The target, a nucleotidyltransferase domain-containing protein from a Chloroflexota bacterium, had this sequence: MIDIAAVRRNLATRAERQLAEREKRRAAAEQAVTAAARRAAPSFPSVRRVFLFGSVIRNNAFRADSDVDVAVEGLGTADYFAIWRAIEEAAPEWTVDVRDITQPSEFADRVRSTGKQIYERVDPTAEG

The starting binder was a nanobody, numbered here sequentially along its chain: QVQLQESGGGSVQAGGSLTLSCAASGYALLIKAAGWFRQAPGKENEGVAAIRFTNDYATYADSVKGRFTISRDNAKDTVYLRMNSLKPEDTAIYYCASLARSPKKGKSTIYWGQGTQVTVSS

Computed backbone of the complex, before any changes:
Amino acid sequence: MIDIAAVRRNLATRAERQLAEREKRRAAAEQAVTAAARRAAPSFPSVRRVFLFGSVIRNNAFRADSDVDVAVEGLGTADYFAIWRAIEEAAPEWTVDVRDITQPSEFADRVRSTGKQIYERVDPTAEG
Amino acid sequence: QVQLQESGGGSVQAGGSLTLSCAASGYALLIKAAGWFRQAPGKENEGVAAIRFTNDYATYADSVKGRFTISRDNAKDTVYLRMNSLKPEDTAIYYCASLARSPKKGKSTIYWGQGTQVTVSS
Repeated sequence: MIDIAAVRRNLATRAERQLAEREKRRAAAEQAVTAAARRAAPSFPSVRRVFLFGSVIRNNAFRADSDVDVAVEGLGTADYFAIWRAIEEAAPEWTVDVRDITQPSEFADRVRSTGKQIYERVDPTAEG
Repeated sequence: QVQLQESGGGSVQAGGSLTLSCAASGYALLIKAAGWFRQAPGKENEGVAAIRFTNDYATYADSVKGRFTISRDNAKDTVYLRMNSLKPEDTAIYYCASLARSPKKGKSTIYWGQGTQVTVSS
């Protein structure tokens, strides 16, 4: 008395719902952490750029237990804890993982090329 | 009640070495990063070194690069600062700090130790 076609339809509908919820969660995380980073970064004068990278910027890759990956260019050791806390306080539903990309590295180059830039400090004297 | 306790401070001649330890007690925390800060008389608090717990990536202030090494014990929430080639300008109170999630969801807090004195004489 098991309708195999009905079972398959029910599983497909559940899979579609789960995919939609994952994308909704990803978009909410991206939006909230972007806003949080833009609010926090101006208070840290050395910070030049901020990027999102990793699963938060890829369709269907952001899971319920995923951190929101944030890379910061221009980050000093003293500011590392403070900016990380400030972002999480402004986006309290999300767990954030902050990476320093100030020094040259293969990772930093990959973030700069494939990440989503969400903040850049405007320097009134930065002409040329 | 989370407490961070530093140890290993003391007096040493210029060129000498010290290793600081920082141990957490109290509730277990989801520690994201830990680090060392220092404050010399009449100066602002200076970040010295930090380590990410997810991959042990370390960062250092320019003034200590090549001389200091931060590390941690993966089995315990203990963080170390190995300080070599110490200079009189390294004299300061050294504070351990941890960025960790409290039991409350979504809220990170910086927890501070009470400090340990490091004195480097010429």

The site combined a helical face of the target, including Y80, F81, W84, R85 and E88, with a neighboring strand running from T95 to D100. Binder residues A33, F37, A50, A97, L99 and I110 surrounded target F81, while binder K32 and R52 formed salt bridges to target E88 and D97, respectively. All structures and outcomes below were predicted by a model rather than measured, so real binding may differ.

The variant G35->E/G106->T was far inferior to the starting design by the score. Both glycines had only grazed the target, G35 in CDR1 at F81 and G106 in CDR3 at E88 and P92. No reliable complex was predicted afterward, perhaps because a carboxylate fitted poorly beside the aromatic ring.

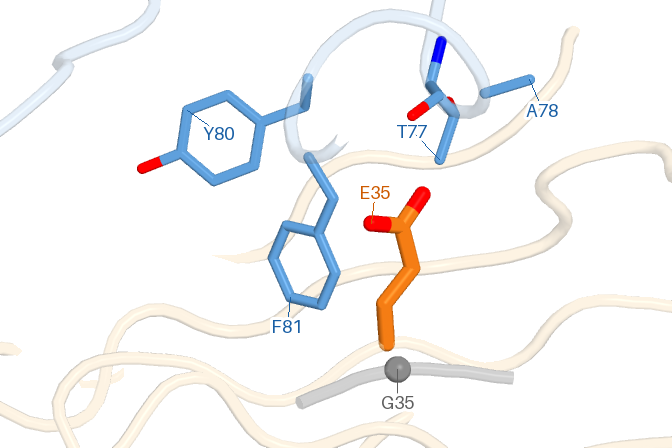
G35->E near target Y80 and F81, with the old side chain gray, the new one orange and target residues blue. Each close-up shows one of several predicted models, with close polar atoms joined by dashes; the text goes by what most predictions agree on, which may be fewer bonds.

R101->H/T109->D, both in CDR3, was superior by the score and became the best design so far. H101 gave up the arginine's hydrogen bonds to target T95 and the W94 backbone, but D109 turned a marginal contact with target R85 into a salt bridge. The new charge pair plausibly outweighed the loss, although neither substitution was tested alone.

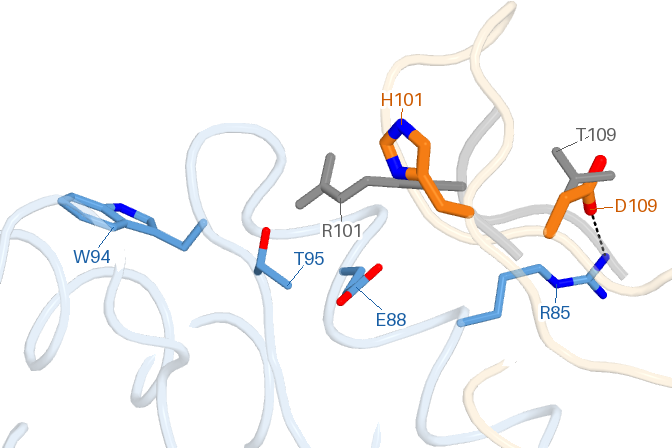
R101->H/T109->D with target R85, E88, W94 and T95.

With G35->F/S98->A, the design was far inferior by the score and had no dependable pose. Both original residues had lain at the edge of target F81. A phenyl ring may have needed more room than the glycine position offered.

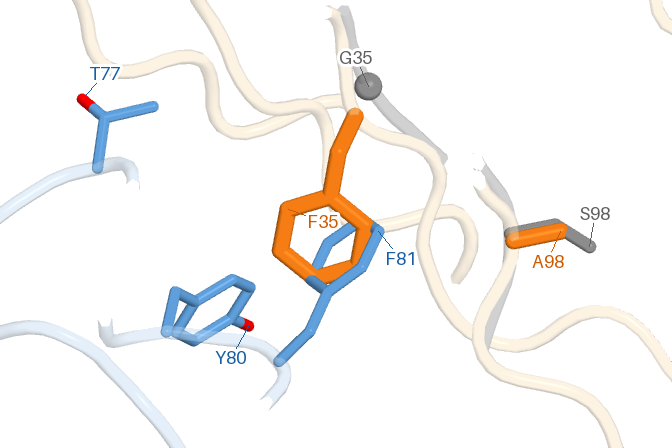
G35->F/S98->A laid onto the earlier pose, beside target T77, Y80 and F81.

K32->R/A33->L/S108->T proved far superior by the score, and all three substitutions were carried forward. In CDR1, A33 had reached only target F81, whereas L33 packed against Y80, F81 and W84, a good match of branched hydrocarbon to aromatic surface. R32 preserved the packing on target W84 and the salt bridge to E88. T108 kept one hydrogen bond to E88 but lost the backbone one, and binder Y57 gained one to target D100. The leucine was a likely contributor, though its effect was not isolated.

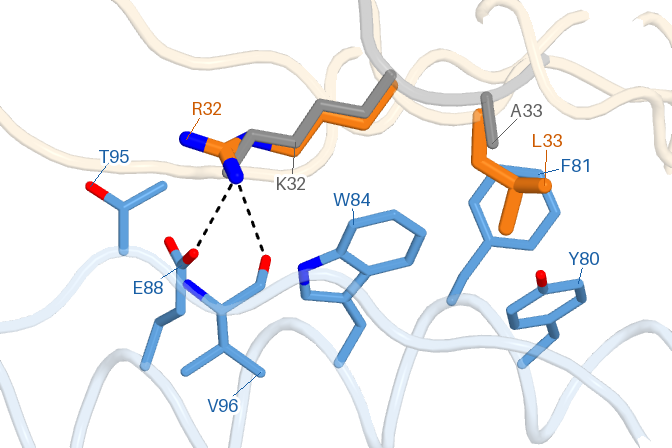
K32->R/A33->L with target Y80, F81, W84 and E88.

The variant R32->N/L33->I/Y57->N was far inferior by the score to this new best design. The model could no longer place it with confidence. It removed the charge facing target E88, reshaped the side chain among the aromatics and shortened the one reaching target D100, and any of these could have mattered.

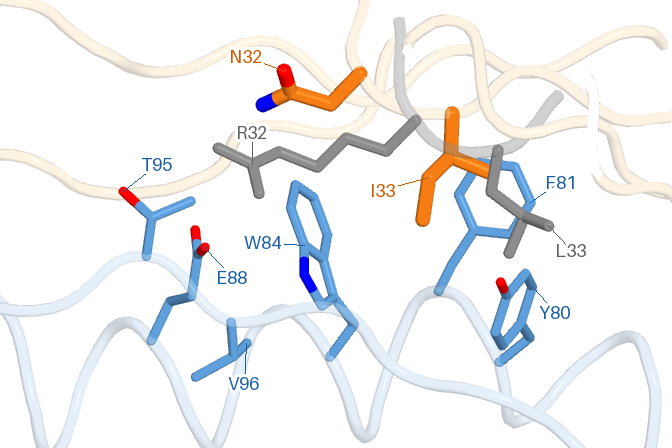
R32->N/L33->I with target Y80, F81, W84 and E88.

G35->A/Y57->H/S98->L was inferior by the score. A35 packed on target F81 and binder F37 reached target T77, but binder A50 lost F81, and L98 remained peripheral. In CDR2, H57 lacked the tyrosine's hydrogen bond and packing with target D100, possibly because it was shorter.

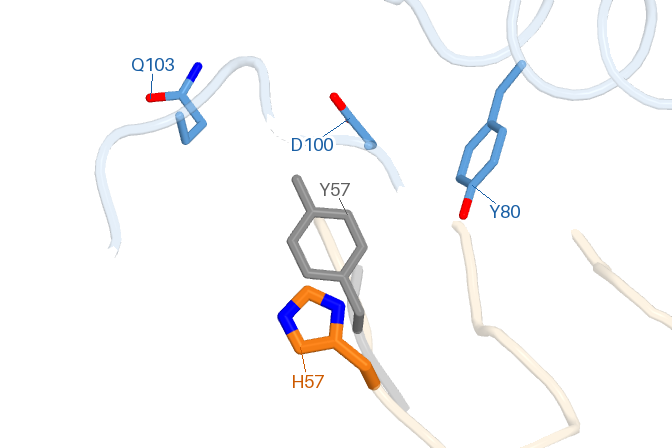
Y57->H with target Y80, D100 and Q103.

By the score, L33->Y/G35->S was far inferior. S35 packed on target F81, and Y33 retained Y80 and F81 but missed W84. Binder R32 also lost target W84, A50 lost F81, and Y57 lost its hydrogen bond to D100. These scattered losses suggested that the added bulk had shifted the binder.

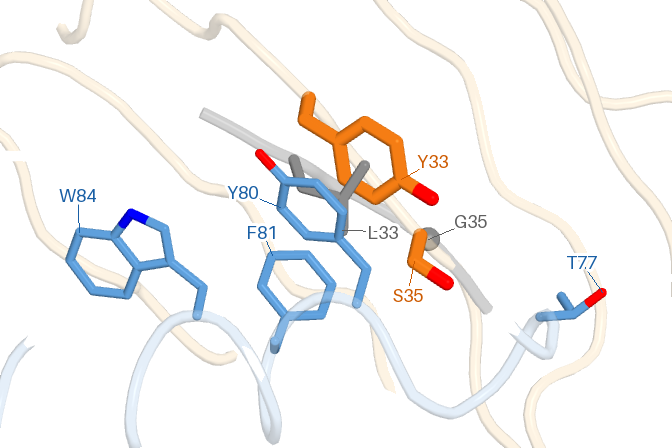
L33->Y/G35->S with target Y80, F81 and W84.

The CDR3 variant T108->H/I110->R was inferior by the score. H108 added packing and a backbone hydrogen bond around target W84 and E88, and binder K107 reached E88, but binder R32 lost its salt bridge there. R110 still packed on target F81, yet put a positive charge near R85, against which isoleucine had packed. Repulsion and the missing bridge probably offset the gains.

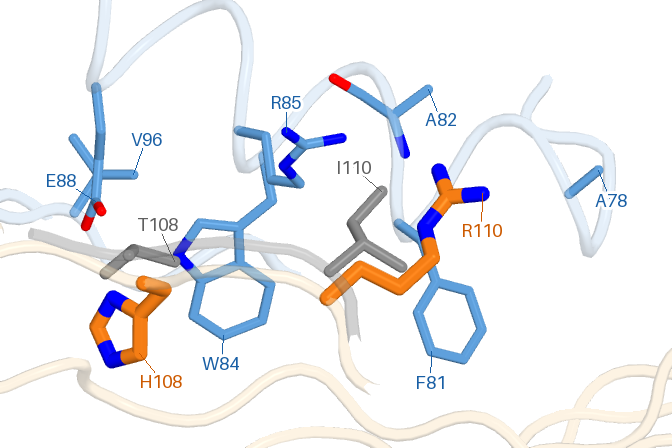
T108->H/I110->R with target F81, W84, R85 and E88.

R32->Y/I110->Y gave a design far inferior by the score, with no trustworthy pose. Tyrosine could not reproduce the arginine's salt bridge to target E88, and the second ring may have been too large for the isoleucine's place against target F81 and R85.

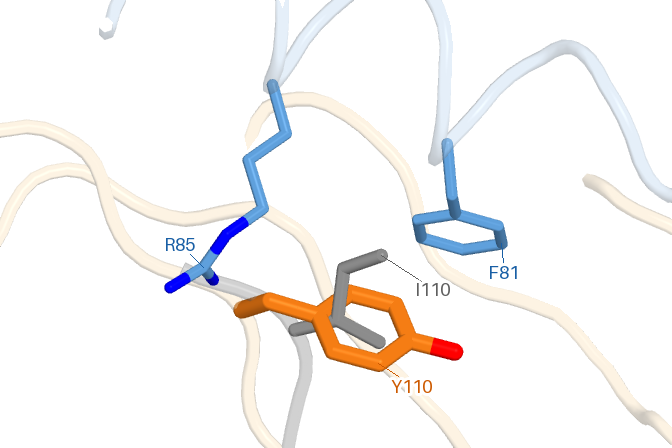
I110->Y with target F81 and R85.

A50->L/D109->N was inferior by the score. In CDR2, L50 extended the alanine's contact with target F81 to T77 and Y80, while neutral N109 lost the salt bridge to R85. Binder R32 switched from target E88 to D67, and binder F37 and L99 lost target A78 and R85, respectively. Extra packing in one place apparently did not repay the losses elsewhere.

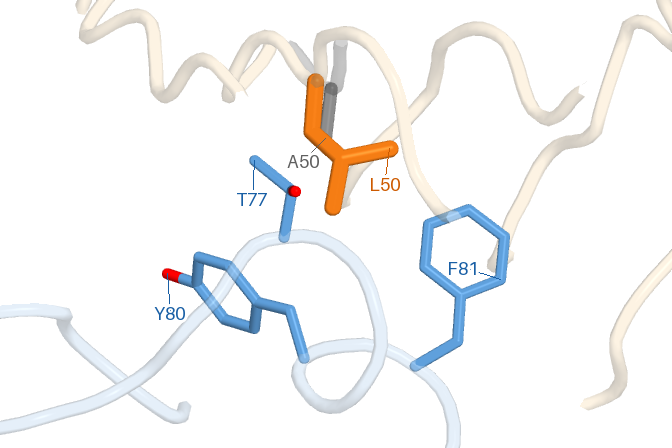
A50->L with target T77, Y80 and F81.

The variant A50->V/Y57->K/D109->E was far inferior by the score. V50 added packing on target Y80 and W84, and K57 exchanged the tyrosine's contact with target D100 for salt bridges to D67 and D97. E109 kept its negative charge but hardly reached target R85. Charge alone therefore seemed insufficient at position 109, though the other substitutions may have moved it out of range.

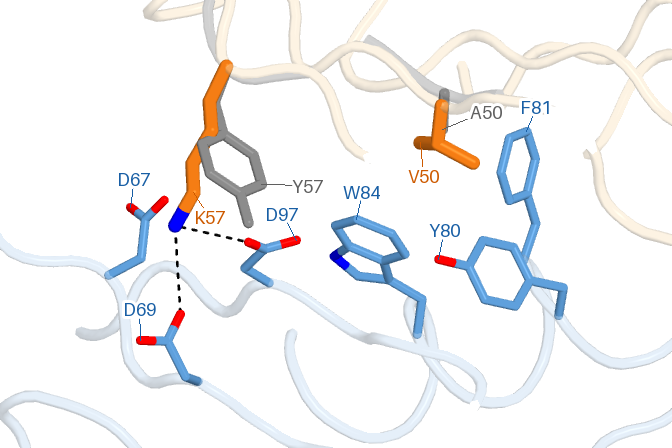
A50->V/Y57->K with target D67, Y80, F81, W84 and D97, the old binder laid onto the new pose.

R32->L/G35->P/Y57->M was far inferior by the score, and its placement was uncertain. The hydrophobic replacements at 32 and 57 could not make the polar contacts with target E88 and D100. Proline may also have strained the backbone near target F81.

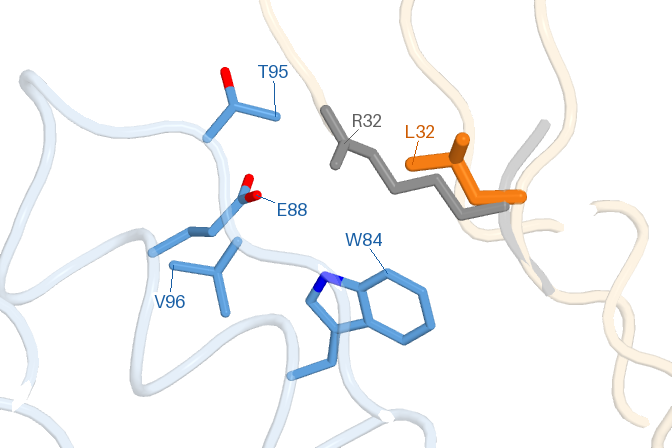
R32->L laid onto the earlier pose, beside target W84, E88, T95 and V96.

For L33->D/L99->Y, the result was far inferior by the score. Both leucines had packed on target F81 and W84, and no convincing complex formed without them. Burying aspartate against aromatic rings would be costly, and tyrosine may have crowded the CDR3 side.

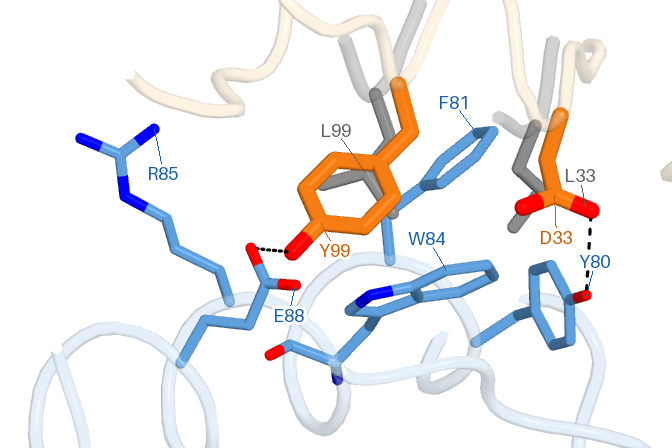
L33->D/L99->Y with target Y80, F81, W84 and R85.

L33->D/A50->S was likewise far inferior by the score and lacked a reliable pose. Both substitutions put polar groups where hydrocarbon had met target F81. As the change shared with the previous variant, D33 was the stronger suspect.

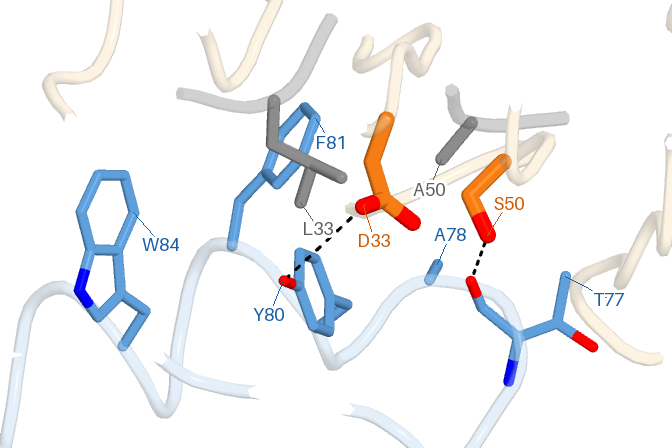
L33->D/A50->S with target Y80, F81 and W84.

The variant R32->K/R52->L was superior by the score and became the best design so far. The restored lysine made the same contacts with target W84 and E88 as arginine had. In CDR2, R52 had paired with target D97 but also lain against the like-charged R99. L52 packed on target W84 instead, and binder T108 added packing on E88. Trading mixed electrostatics for a hydrophobic contact was a plausible source of the gain.

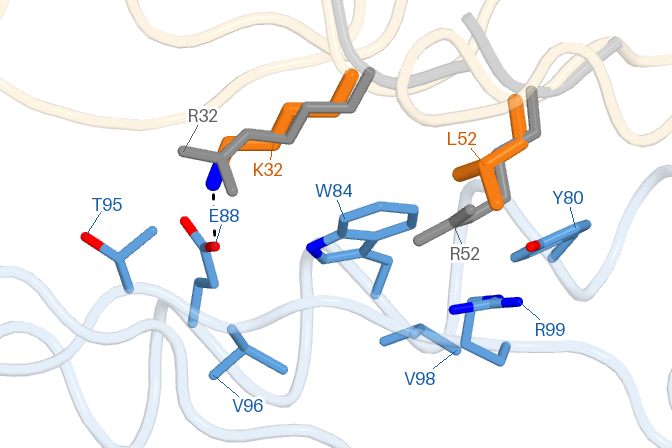
R32->K/R52->L with target W84, E88 and R99.

L52->P/T54->I/A97->S was inferior by the score. P52 packed on target Y80 rather than W84, I54 lost the threonine's faint contact with target D97, and S97 still met F81. Binder T59 reached target D100, but Y57 lost its hydrogen bond there, suggesting that proline had rearranged CDR2.

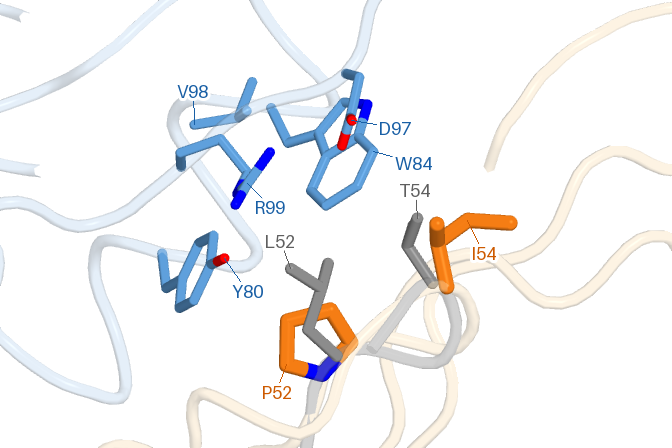
L52->P/T54->I with target Y80, W84 and D97.

With K32->E/S98->V, the design was far inferior by the score and could not be positioned reliably. Serine had only brushed target F81, whereas lysine had paired with E88. Reversing that charge probably turned attraction into repulsion.

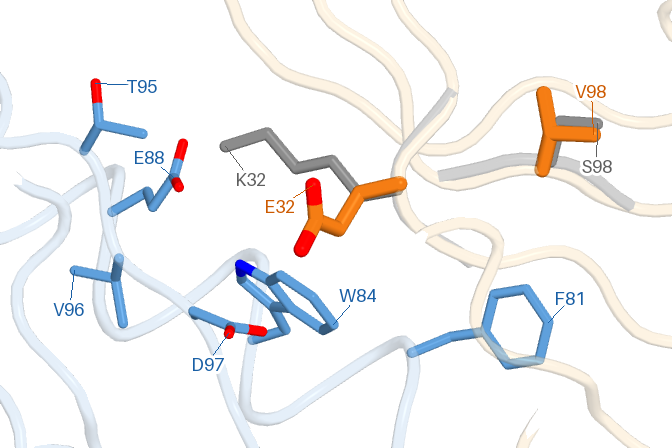
K32->E/S98->V laid onto the earlier pose, beside target F81, W84 and E88.

T59->S/T108->F was about equal by the score and was not kept. S59 traded packing on target Y80 for a hydrogen bond to T77, while binder Y57 picked up Y80. F108 packed on target W84, R85 and E88 but lost the threonine's hydrogen bond, and binder K32 switched from target E88 to D67. Gains and losses appeared to cancel.

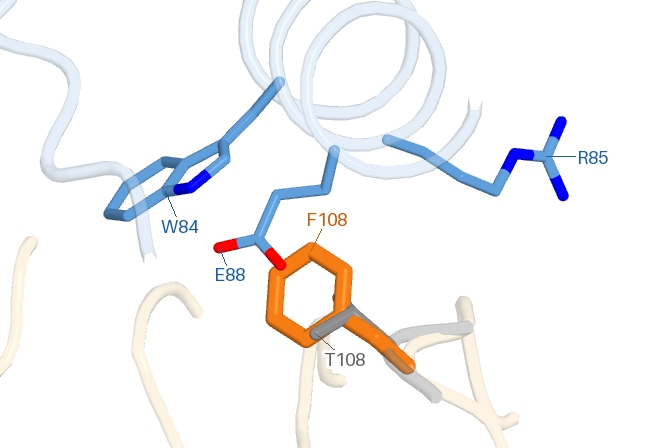
T108->F with target W84, R85 and E88.

The best design overall carried A33->L/R52->L/R101->H/S108->T/T109->D. It was far superior to the start by the score and had a confidently predicted interface.

Its sequence was: QVQLQESGGGSVQAGGSLTLSCAASGYALLIKLAGWFRQAPGKENEGVAAILFTNDYATYADSVKGRFTISRDNAKDTVYLRMNSLKPEDTAIYYCASLAHSPKKGKTDIYWGQGTQVTVSS

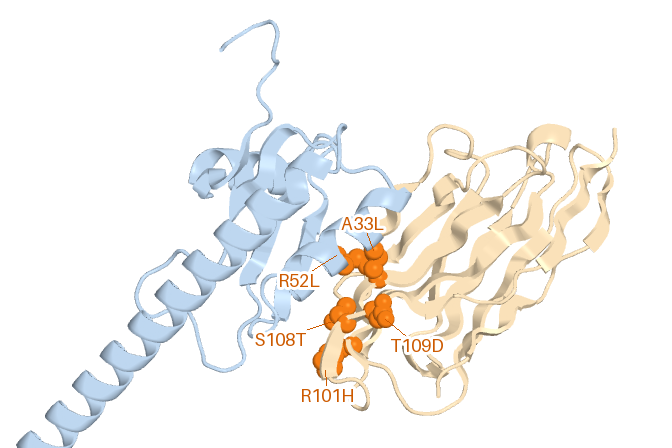
The final complex, with the target pale blue, the binder pale orange and the side chains that differ from the start as orange spheres.

The predictions favored a hydrophobic core over target Y80, F81 and W84, built from binder L33, L52 and L99 and supported by F37, I110 and the small A50 and A97. Around that core they favored lysine or arginine at 32 and threonine at 108 facing target E88, aspartate at 109 facing R85, and tyrosine at 57 facing D100.

Because substitutions always came in groups, the cautions are inferences. The predictions argued against replacing binder G35, losing the positive charge at 32, putting aspartate or tyrosine at 33, and placing arginine beside target R85 or R99. They favored added packing when it left the surrounding salt bridges to target E88 and R85 intact.